# Nanobody mutations against an acyl carrier protein

The target is an acyl carrier protein from Rhabditomorpha: MVEDKLRRLTTFFTSKSFDEIDMGFSLENDINVDRGYFLEMMAGALTYHFGIETEASALEGFSTLQDIADYIASHQ

The starting nanobody, numbered sequentially, is: DVQLVESGGGSVQAGGSLRLSCAASGRTEGIIAAAWFRQAPGKEREFVVAISLSSGSTSYADSVKGRFTISVDNAKDTVYLQMNSLKPEDTAVYYCAALVYEPERDTLETYWGLGTQVTVSS

This is the structural model for those sequences.
């Protein structure tokens, strides 16, 4: 559930399909937007969709979608 | 289901402006984000801009920053793309996309419009 949502959010900012994105997907490569903006959008999703008050700075150390999923799991 | 209909495409000379509209209909209450993509002949579809409808946060591709602006009508069913200082390389079919949360299944689904042609002449 969380994994599928994160993969779908990522398709919205890349040219990759849902099936091309796994939880090892790099947050630093293969995206068509600045990494800072991507993390800002992801932090917004965590805050408003997952209910976890998150700033983009909290995600700066993360390398993959799995890192974000682990963050969500630790805050639920 | 959500249906998306783009309009406002056309031909314009370099340096000109166009405003694209994306009207959403159907089960629009689940839309959490909207985006514009474009596809030039012989190229893959590329990201242009997205907006979160819950937070208002936006993200622009570097190639359009400062020239393009995404906005949303207060009615929440229409998304706009203001395109200024257009260049021949902006020539493409522009697609609207919506990311929709479906609470019955706890899923996110992406819906696409059929696209509108933008042609920029030098």

All structures and binding effects here are computed rather than measured, and reflect a model's assessment of the interface.

## D106G

What happens when CDR3's D106, which forms a salt bridge with target K5, becomes glycine?

The mutant is predicted to bind worse, so the starting design remains the baseline. The model cannot place it confidently, leaving its contacts unknown. Glycine has no charge to offer the lysine, which is a plausible cause.

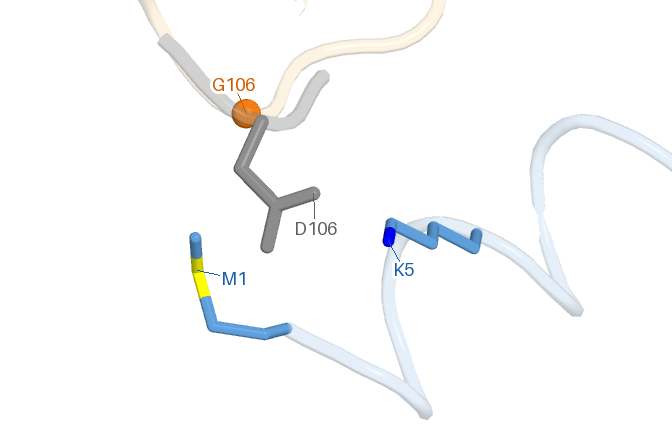
D106G near target M1 and K5, with the old side chain gray, the new residue orange and target residues blue. These views use one predicted model apiece and draw its polar contacts as dashes; the text goes by what most predictions agree on, which may be fewer bonds.

## S57T and Y101D

In CDR2, S57 grazes target M41, while CDR3's Y101 rests against target H49. How do threonine and aspartate fare in their places?

The modelled interaction gets much stronger, and this mutant becomes the baseline. The pose shifts: T57 lies against target Y37, while D101 contacts Y48 and hydrogen-bonds to H49. Binder I32 reaches target M41, and binder S52 gains a backbone hydrogen bond with Y37. Threonine's extra methyl suits an aromatic neighbor and aspartate can accept a bond from histidine, but neither mutation can be credited separately.

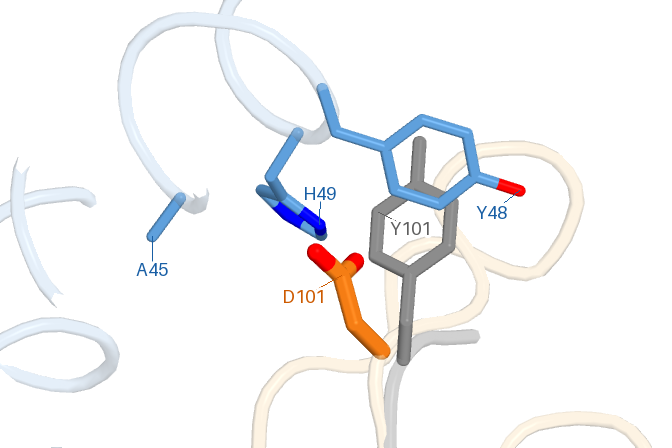
Y101D beside target A45, Y48 and H49, with the old binder laid onto the new pose.

## E102T

CDR3's E102 only brushes target H49. What does a shorter, uncharged threonine do here?

It is expected to hurt and is not kept. T102 is just as peripheral, but its neighbors D101 and P103 lose contact with target Y48, suggesting an indirect effect on the loop's shape.

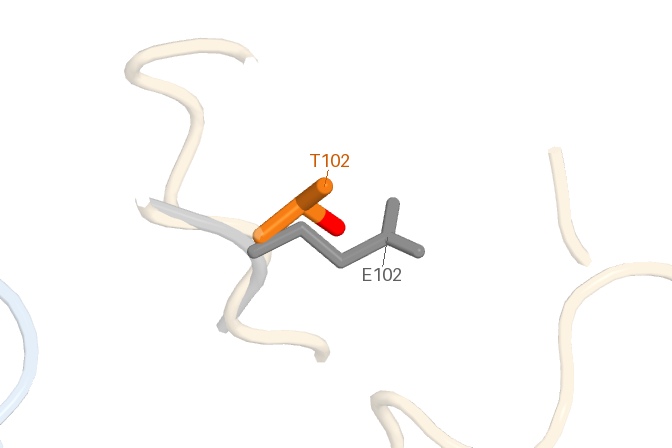
E102T, with no target residue close enough to be drawn.

## A33I and L99I

CDR1's A33 touches target F12, and CDR3's L99 touches target L9 and F12. What if both become isoleucine?

The pair underperforms in silico, leaving the baseline unchanged. I99 keeps leucine's partners, and I33 adds target M41. However, binder I32 loses M41, and binder F47 and A50 lose target N32 and F12, respectively. The added bulk may merely displace existing contacts in this setting.

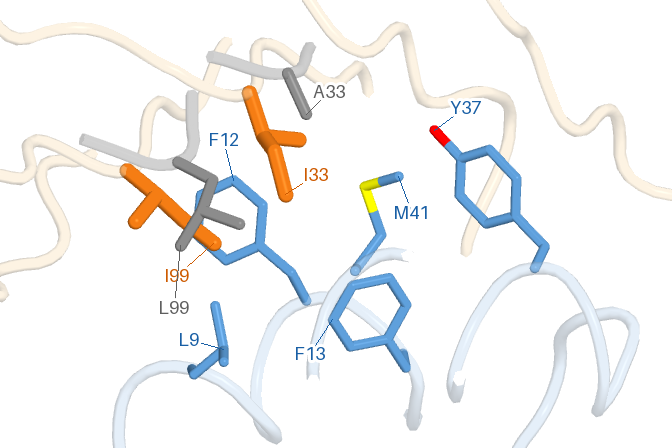
A33I and L99I among target L9, F12, F13, Y37 and M41.

## A33I, S52L and S54E

Binder A33 sits against target F12. In CDR2, S52 has a backbone hydrogen bond with target Y37, and S54 has no steady partner. How does swapping them for isoleucine, leucine and glutamate turn out?

Predicted binding is worse, so the mutant is set aside. In a shifted pose, I33 meets target F12 and M41, L52 covers M41 and G44, and E54 leans on Y48. Position 52 loses its hydrogen bond, though the contacts do not single out a cause.

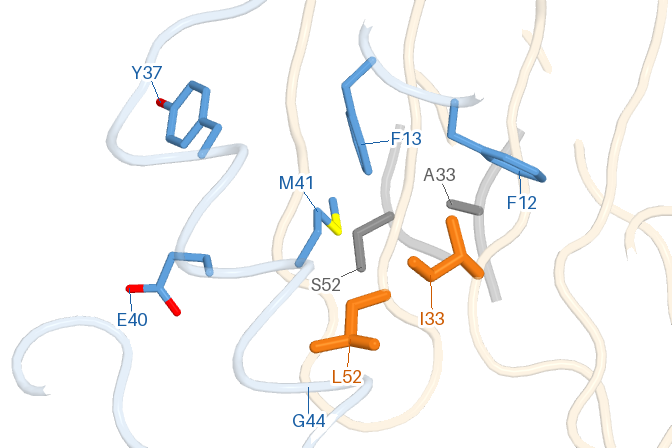
A33I and S52L with target F12, F13, Y37, E40, M41 and G44.

## D106E

What is the effect of lengthening binder D106, the salt-bridge partner of target K5, to glutamate?

The modelled interaction weakens sharply, and D106 stays. E106 has a backbone hydrogen bond with K5 but no salt bridge, and binder I32, F47 and A50 lose contacts. Taken with the glycine mutant, this suggests the site needs both a negative charge and aspartate's shorter reach.

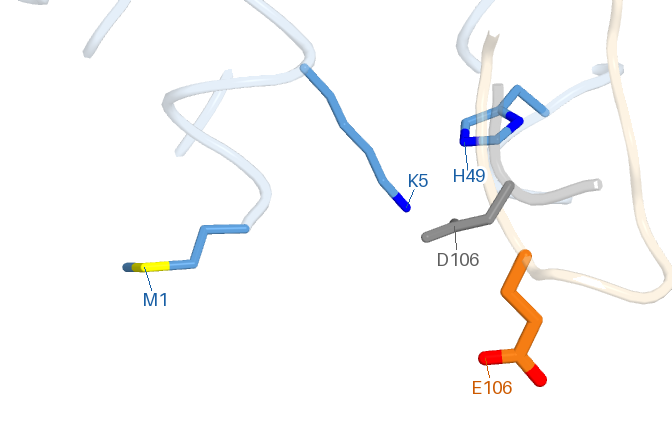
D106E with target M1, K5 and H49.

## S55G

CDR2's S55 makes only glancing contact with target E40. What follows from removing its side chain?

The mutation is expected to help and joins the baseline. G55 has no steady partner, but nearby binder I51 gains a backbone hydrogen bond with target Y37. Glycine permits backbone angles that other residues resist, which may let CDR2 settle against the target helix.

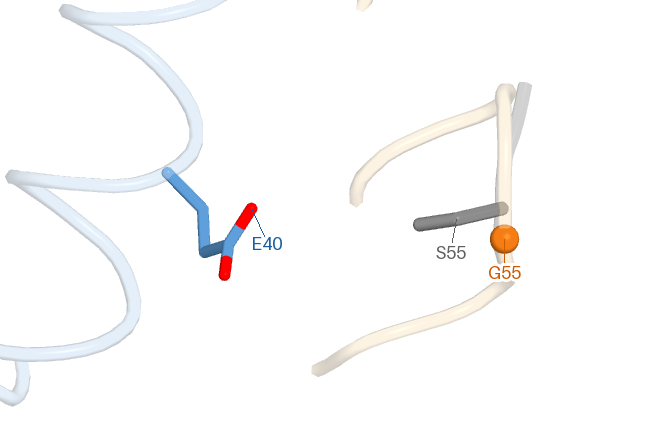
S55G near target E40.

## A33I, S54E and L99I

Binder A33 and L99 share target F12, L99 also touches L9, and S54 has no consistent contact. What comes of isoleucines at 33 and 99 with glutamate at 54?

The mutant is predicted to bind far worse and is dropped. I33 trades target F12 for M41, E54 reaches Y48, and I99 retains L9 and F12. Binder I32 loses M41, and framework R45 loses a backbone hydrogen bond with target S15. Any of the mutations could contribute.

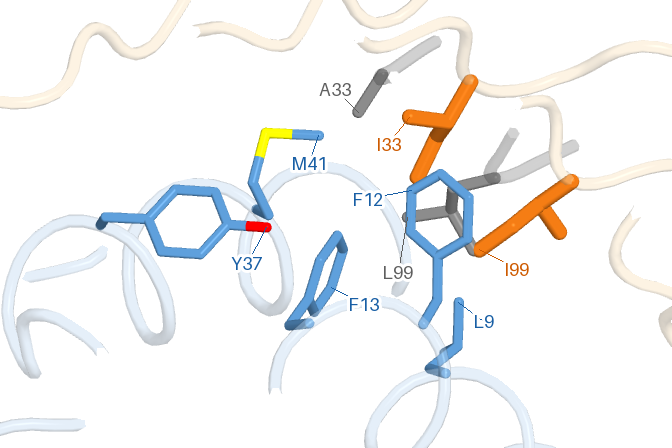
L99I and A33I amid target L9, F12, F13, Y37 and M41.

## A33I, S52L and S54E with G55

With G55 in place, binder A33 still touches target F12, S52 bonds to Y37, and S54 remains free. How do isoleucine, leucine and glutamate perform on this baseline?

They underperform badly in silico and are not adopted. The pose moves, again putting I33 on target F12 and M41, L52 on M41 and G44, and E54 on Y48. These added contacts apparently do not offset losses at binder I32, R45, F47 and position 52's hydrogen bond.

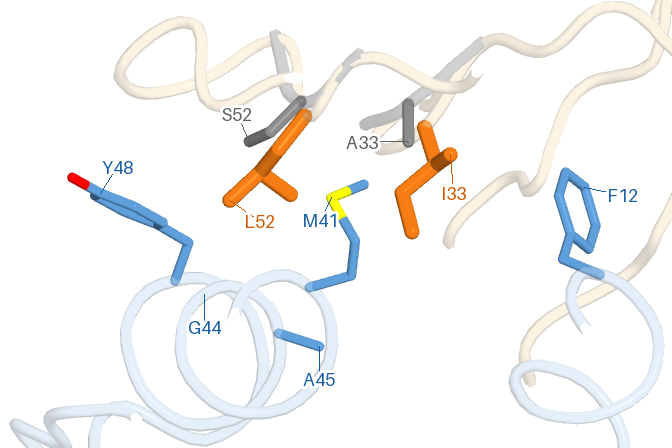
A33I and S52L with target F12, M41, G44, A45 and Y48, the old binder laid onto the new pose.

## S54E

What does glutamate alone do in place of binder S54, which lacks a steady target partner?

It is expected to hurt greatly, so serine stays. E54 lies against target Y48 and hydrogen-bonds to H49, while binder I32 moves from M41 to H49, and binder R45 and A50 lose contacts. A long, charged side chain may be costly to accommodate here, which could also burden the combinations containing it.

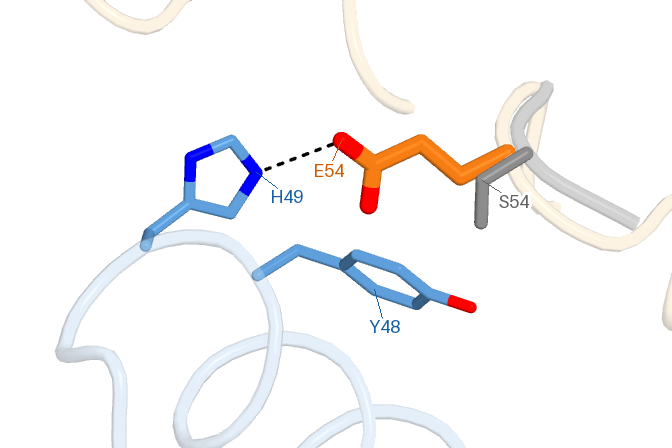
S54E beside target Y48 and H49, with the old binder laid onto the new pose.

## A33I and L99I with G55

On the G55 baseline, what happens if binder A33, against target F12, and L99, against L9 and F12, both become isoleucine?

The modelled interaction gets much weaker, and the baseline stands. I33 again adds target M41 at the apparent expense of binder I32, while I99 finds no new partner. Framework contacts with target S15 and N32 disappear, suggesting the pair fits poorly in these surroundings.

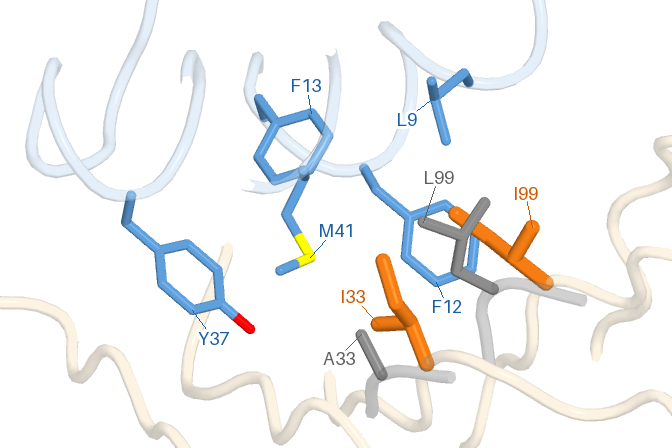
L99I and A33I facing target L9, F12, F13, Y37 and M41.

## S54E, L99I and E109K

Binder S54 is unpaired, L99 contacts target L9 and F12, and CDR3's E109 forms a salt bridge with target R8. What if they become glutamate, isoleucine and lysine?

Predicted binding falls steeply, and none is kept. E54 touches target Y48 and I99 holds its partners, but K109 has no steady contact. Lysine should repel arginine, although S54E is unfavorable by itself, so the charge reversal's share is unclear.

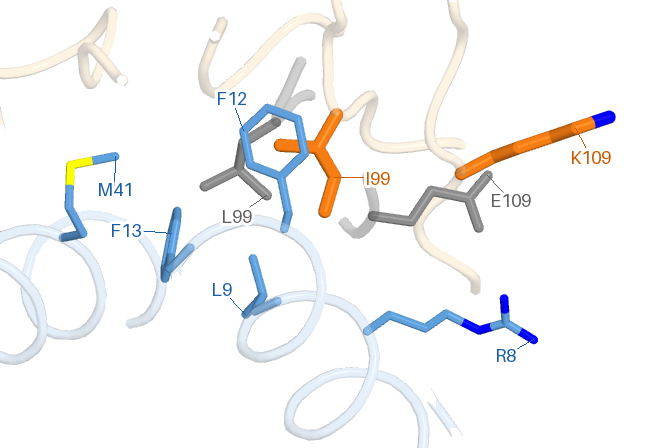
L99I and E109K with target R8, L9, F12, F13 and M41.

## A97I and T110S

At opposite ends of CDR3, A97 skims target F12, and T110 skims R8, L9, T11 and F12. How does the design respond to isoleucine at 97 and serine at 110?

It is predicted to bind much worse, so both residues stay as they were. I97 presses on target F12, while S110 only brushes T11 and F12. Crowding the ring or losing threonine's methyl could be responsible; this mutant cannot distinguish them.

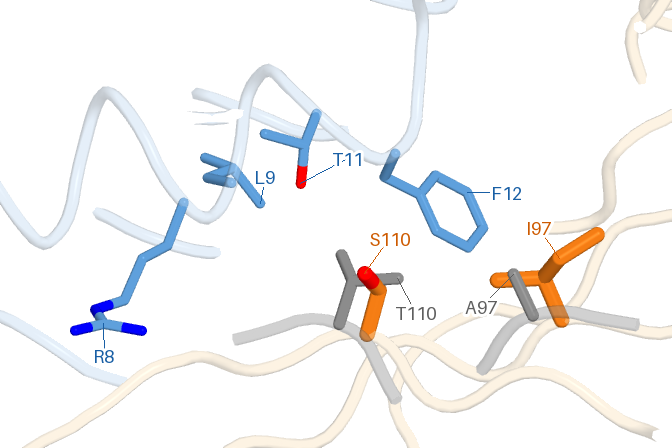
T110S and A97I around target R8, L9, T11 and F12.

## A33I and S54E

What results from replacing binder A33, next to target F12, with isoleucine, and the unpaired S54 with glutamate?

The mutant underperforms by a wide margin in silico and is discarded. I33 spans target F12 and M41, E54 scarcely reaches Y48, and binder I32, F47 and A50 lose contacts. A33I evidently does not compensate for the glutamate.

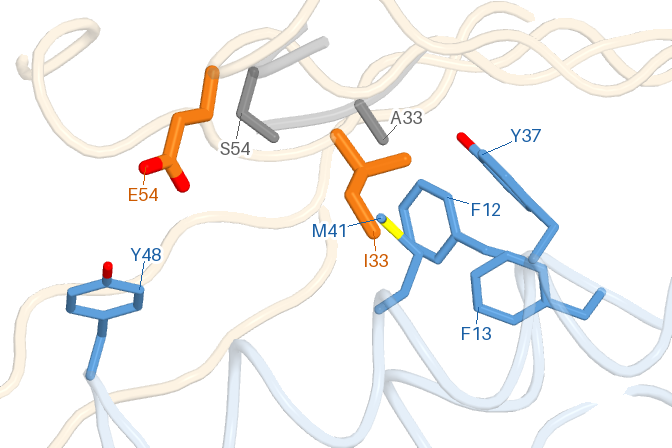
A33I and S54E with target F12, F13, Y37, M41 and Y48.

## A34N, S52H and T107I

CDR1's A34 grazes target F12, while CDR2's S52 and CDR3's T107 have backbone hydrogen bonds with target Y37 and H49, respectively. What do asparagine, histidine and isoleucine bring?

Together they are expected to hurt, and the baseline is retained. N34 remains marginal, and H52 keeps the bond while nestling against target Y37 and M41. I107 loses its bond with H49, and binder S59 loses target V33. These losses may outweigh histidine's added contact.

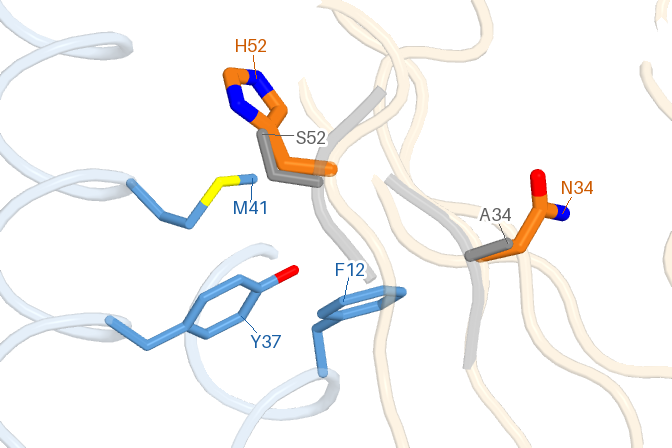
S52H and A34N near target F12, Y37 and M41.

## A35P, P103V and T110R

CDR1's A35 rests on target F12, CDR3's P103 rests on H49, and T110 lightly touches R8, L9, T11 and F12. How do proline, valine and arginine compare?

The modelled interaction is far weaker, so they are not carried forward. The pose changes: P35 leaves target F12, V103 moves to Y48, and R110 contacts F12 and bonds to the backbone of T11 and T14. Binder A33 and A50 also lose F12, so disruption around that ring is a likely cost.

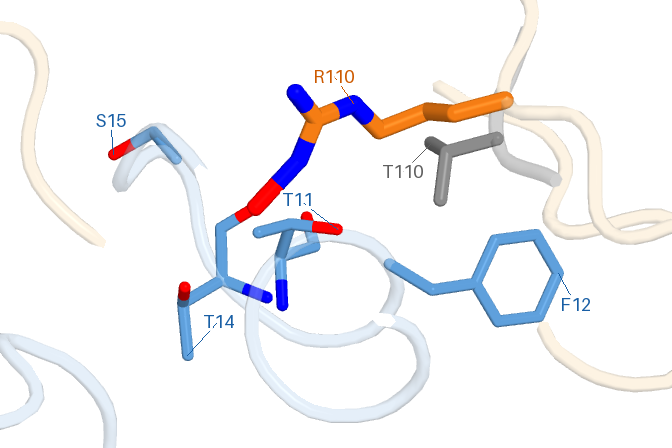
T110R with target T11, F12, T14 and S15, the old binder laid onto the new pose.

## L99I

Binder L99 lies against target L9 and F12. What does its isomer isoleucine do on its own?

The prediction is much worse binding, and leucine stays. I99 has the same partners, but binder L108 trades target L9 for K5, and binder I51 loses its bond with Y37. Branching closer to the backbone may disturb neighbors in this pose.

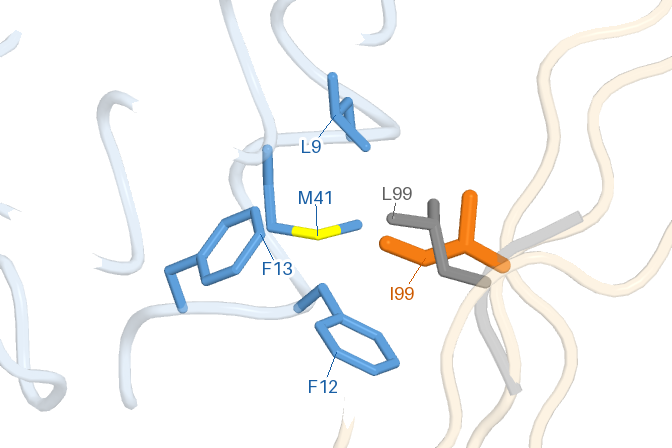
L99I against target L9, F12, F13 and M41.

## A33I, S52L and L99I

Binder A33 contacts target F12, S52 bonds to Y37, and L99 contacts L9 and F12. What happens with isoleucines at 33 and 99 and leucine at 52?

This mutant outperforms the baseline in silico and replaces it. In a shifted pose, I33 touches target F12 and M41, L52 covers M41 and G44, and I99 reaches R8 as well as L9 and F12. Binder F47 and A50 gain target F13, and binder I32 moves to H49.

Adding S52L thus reverses the result for the isoleucine pair. Leucine may fill the space over side-chain-free G44 and favor a pose that suits both isoleucines. It is not tested alone.

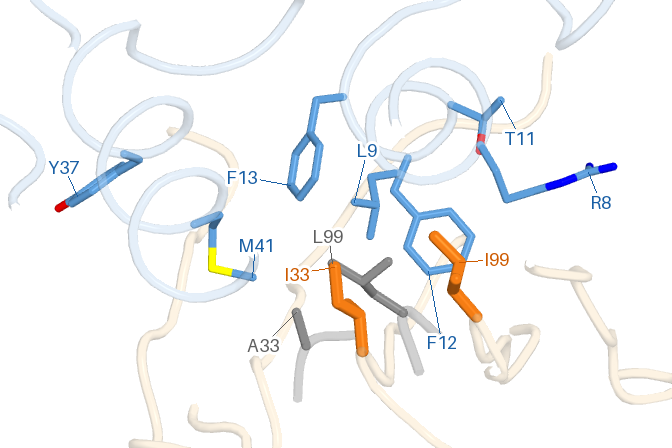
L99I and A33I with target R8, L9, T11, F12, F13, Y37 and M41.

## I51Q and G55K

In CDR2, I51 just reaches target M41, and G55 just reaches Y48. What do glutamine and lysine do there?

They are expected to hurt substantially, and the baseline holds. Q51 stays peripheral and K55 forms a salt bridge with target E55, but binder F47 and A50 lose target F13. Giving up glycine's flexibility or isoleucine's hydrophobic bulk may cost more than an exposed ion pair returns.

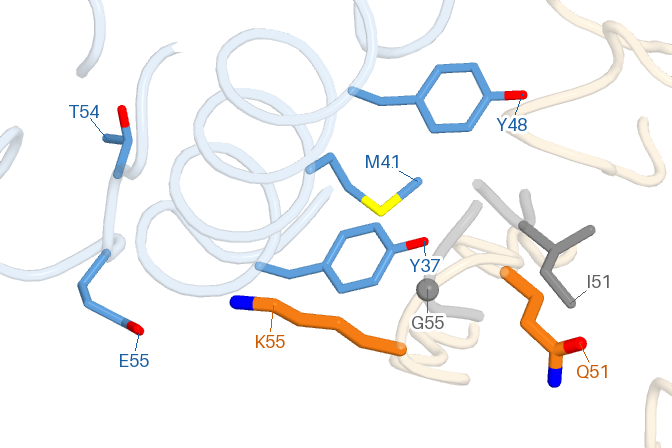
G55K and I51Q with target Y37, M41, Y48, T54 and E55.

## The resulting design

Which design comes out ahead? It carries A33I, S52L, S55G, S57T, L99I and Y101D, has a confidently modelled interface, and is predicted to bind far better than the start.

Its sequence is: DVQLVESGGGSVQAGGSLRLSCAASGRTEGIIIAAWFRQAPGKEREFVVAILLSGGTTSYADSVKGRFTISVDNAKDTVYLQMNSLKPEDTAVYYCAAIVDEPERDTLETYWGLGTQVTVSS

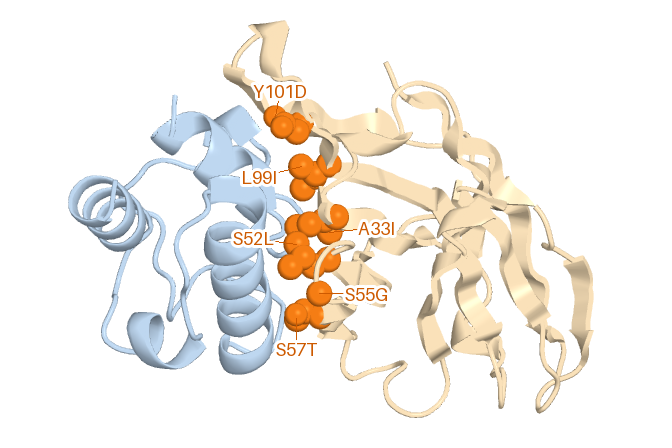
The final complex, with the target pale blue, the binder pale orange and side chains that differ from the start as orange spheres.

## What does this target want from a binder?

The predictions favor a closely fitted, largely hydrophobic surface around the target's loop residues F12 and F13. Binder I33, A35, F37, A97, I99 and T110 surround F12, while F47 and A50 meet F13. Along the helix bearing target M41, they favor leucine at binder 52 together with isoleucines at 33 and 99, and flexible glycine at 55. Threonine at 57 and aspartate at 101, the latter beside target H49, are favored as a pair.

The target's K5 and R8 call for acidic partners: specifically aspartate at binder 106 and, on less direct evidence, glutamate at 109. Binder L108 adds nonpolar contact and a backbone hydrogen bond along the same helix.

The predictions disfavor glutamate at binder 54, threonine at 102, glycine or glutamate at 106, and the isoleucine pair without L52. They also caution against judging a mutation by its own new hydrogen bond or salt bridge, since those can come with lost hydrophobic contacts elsewhere.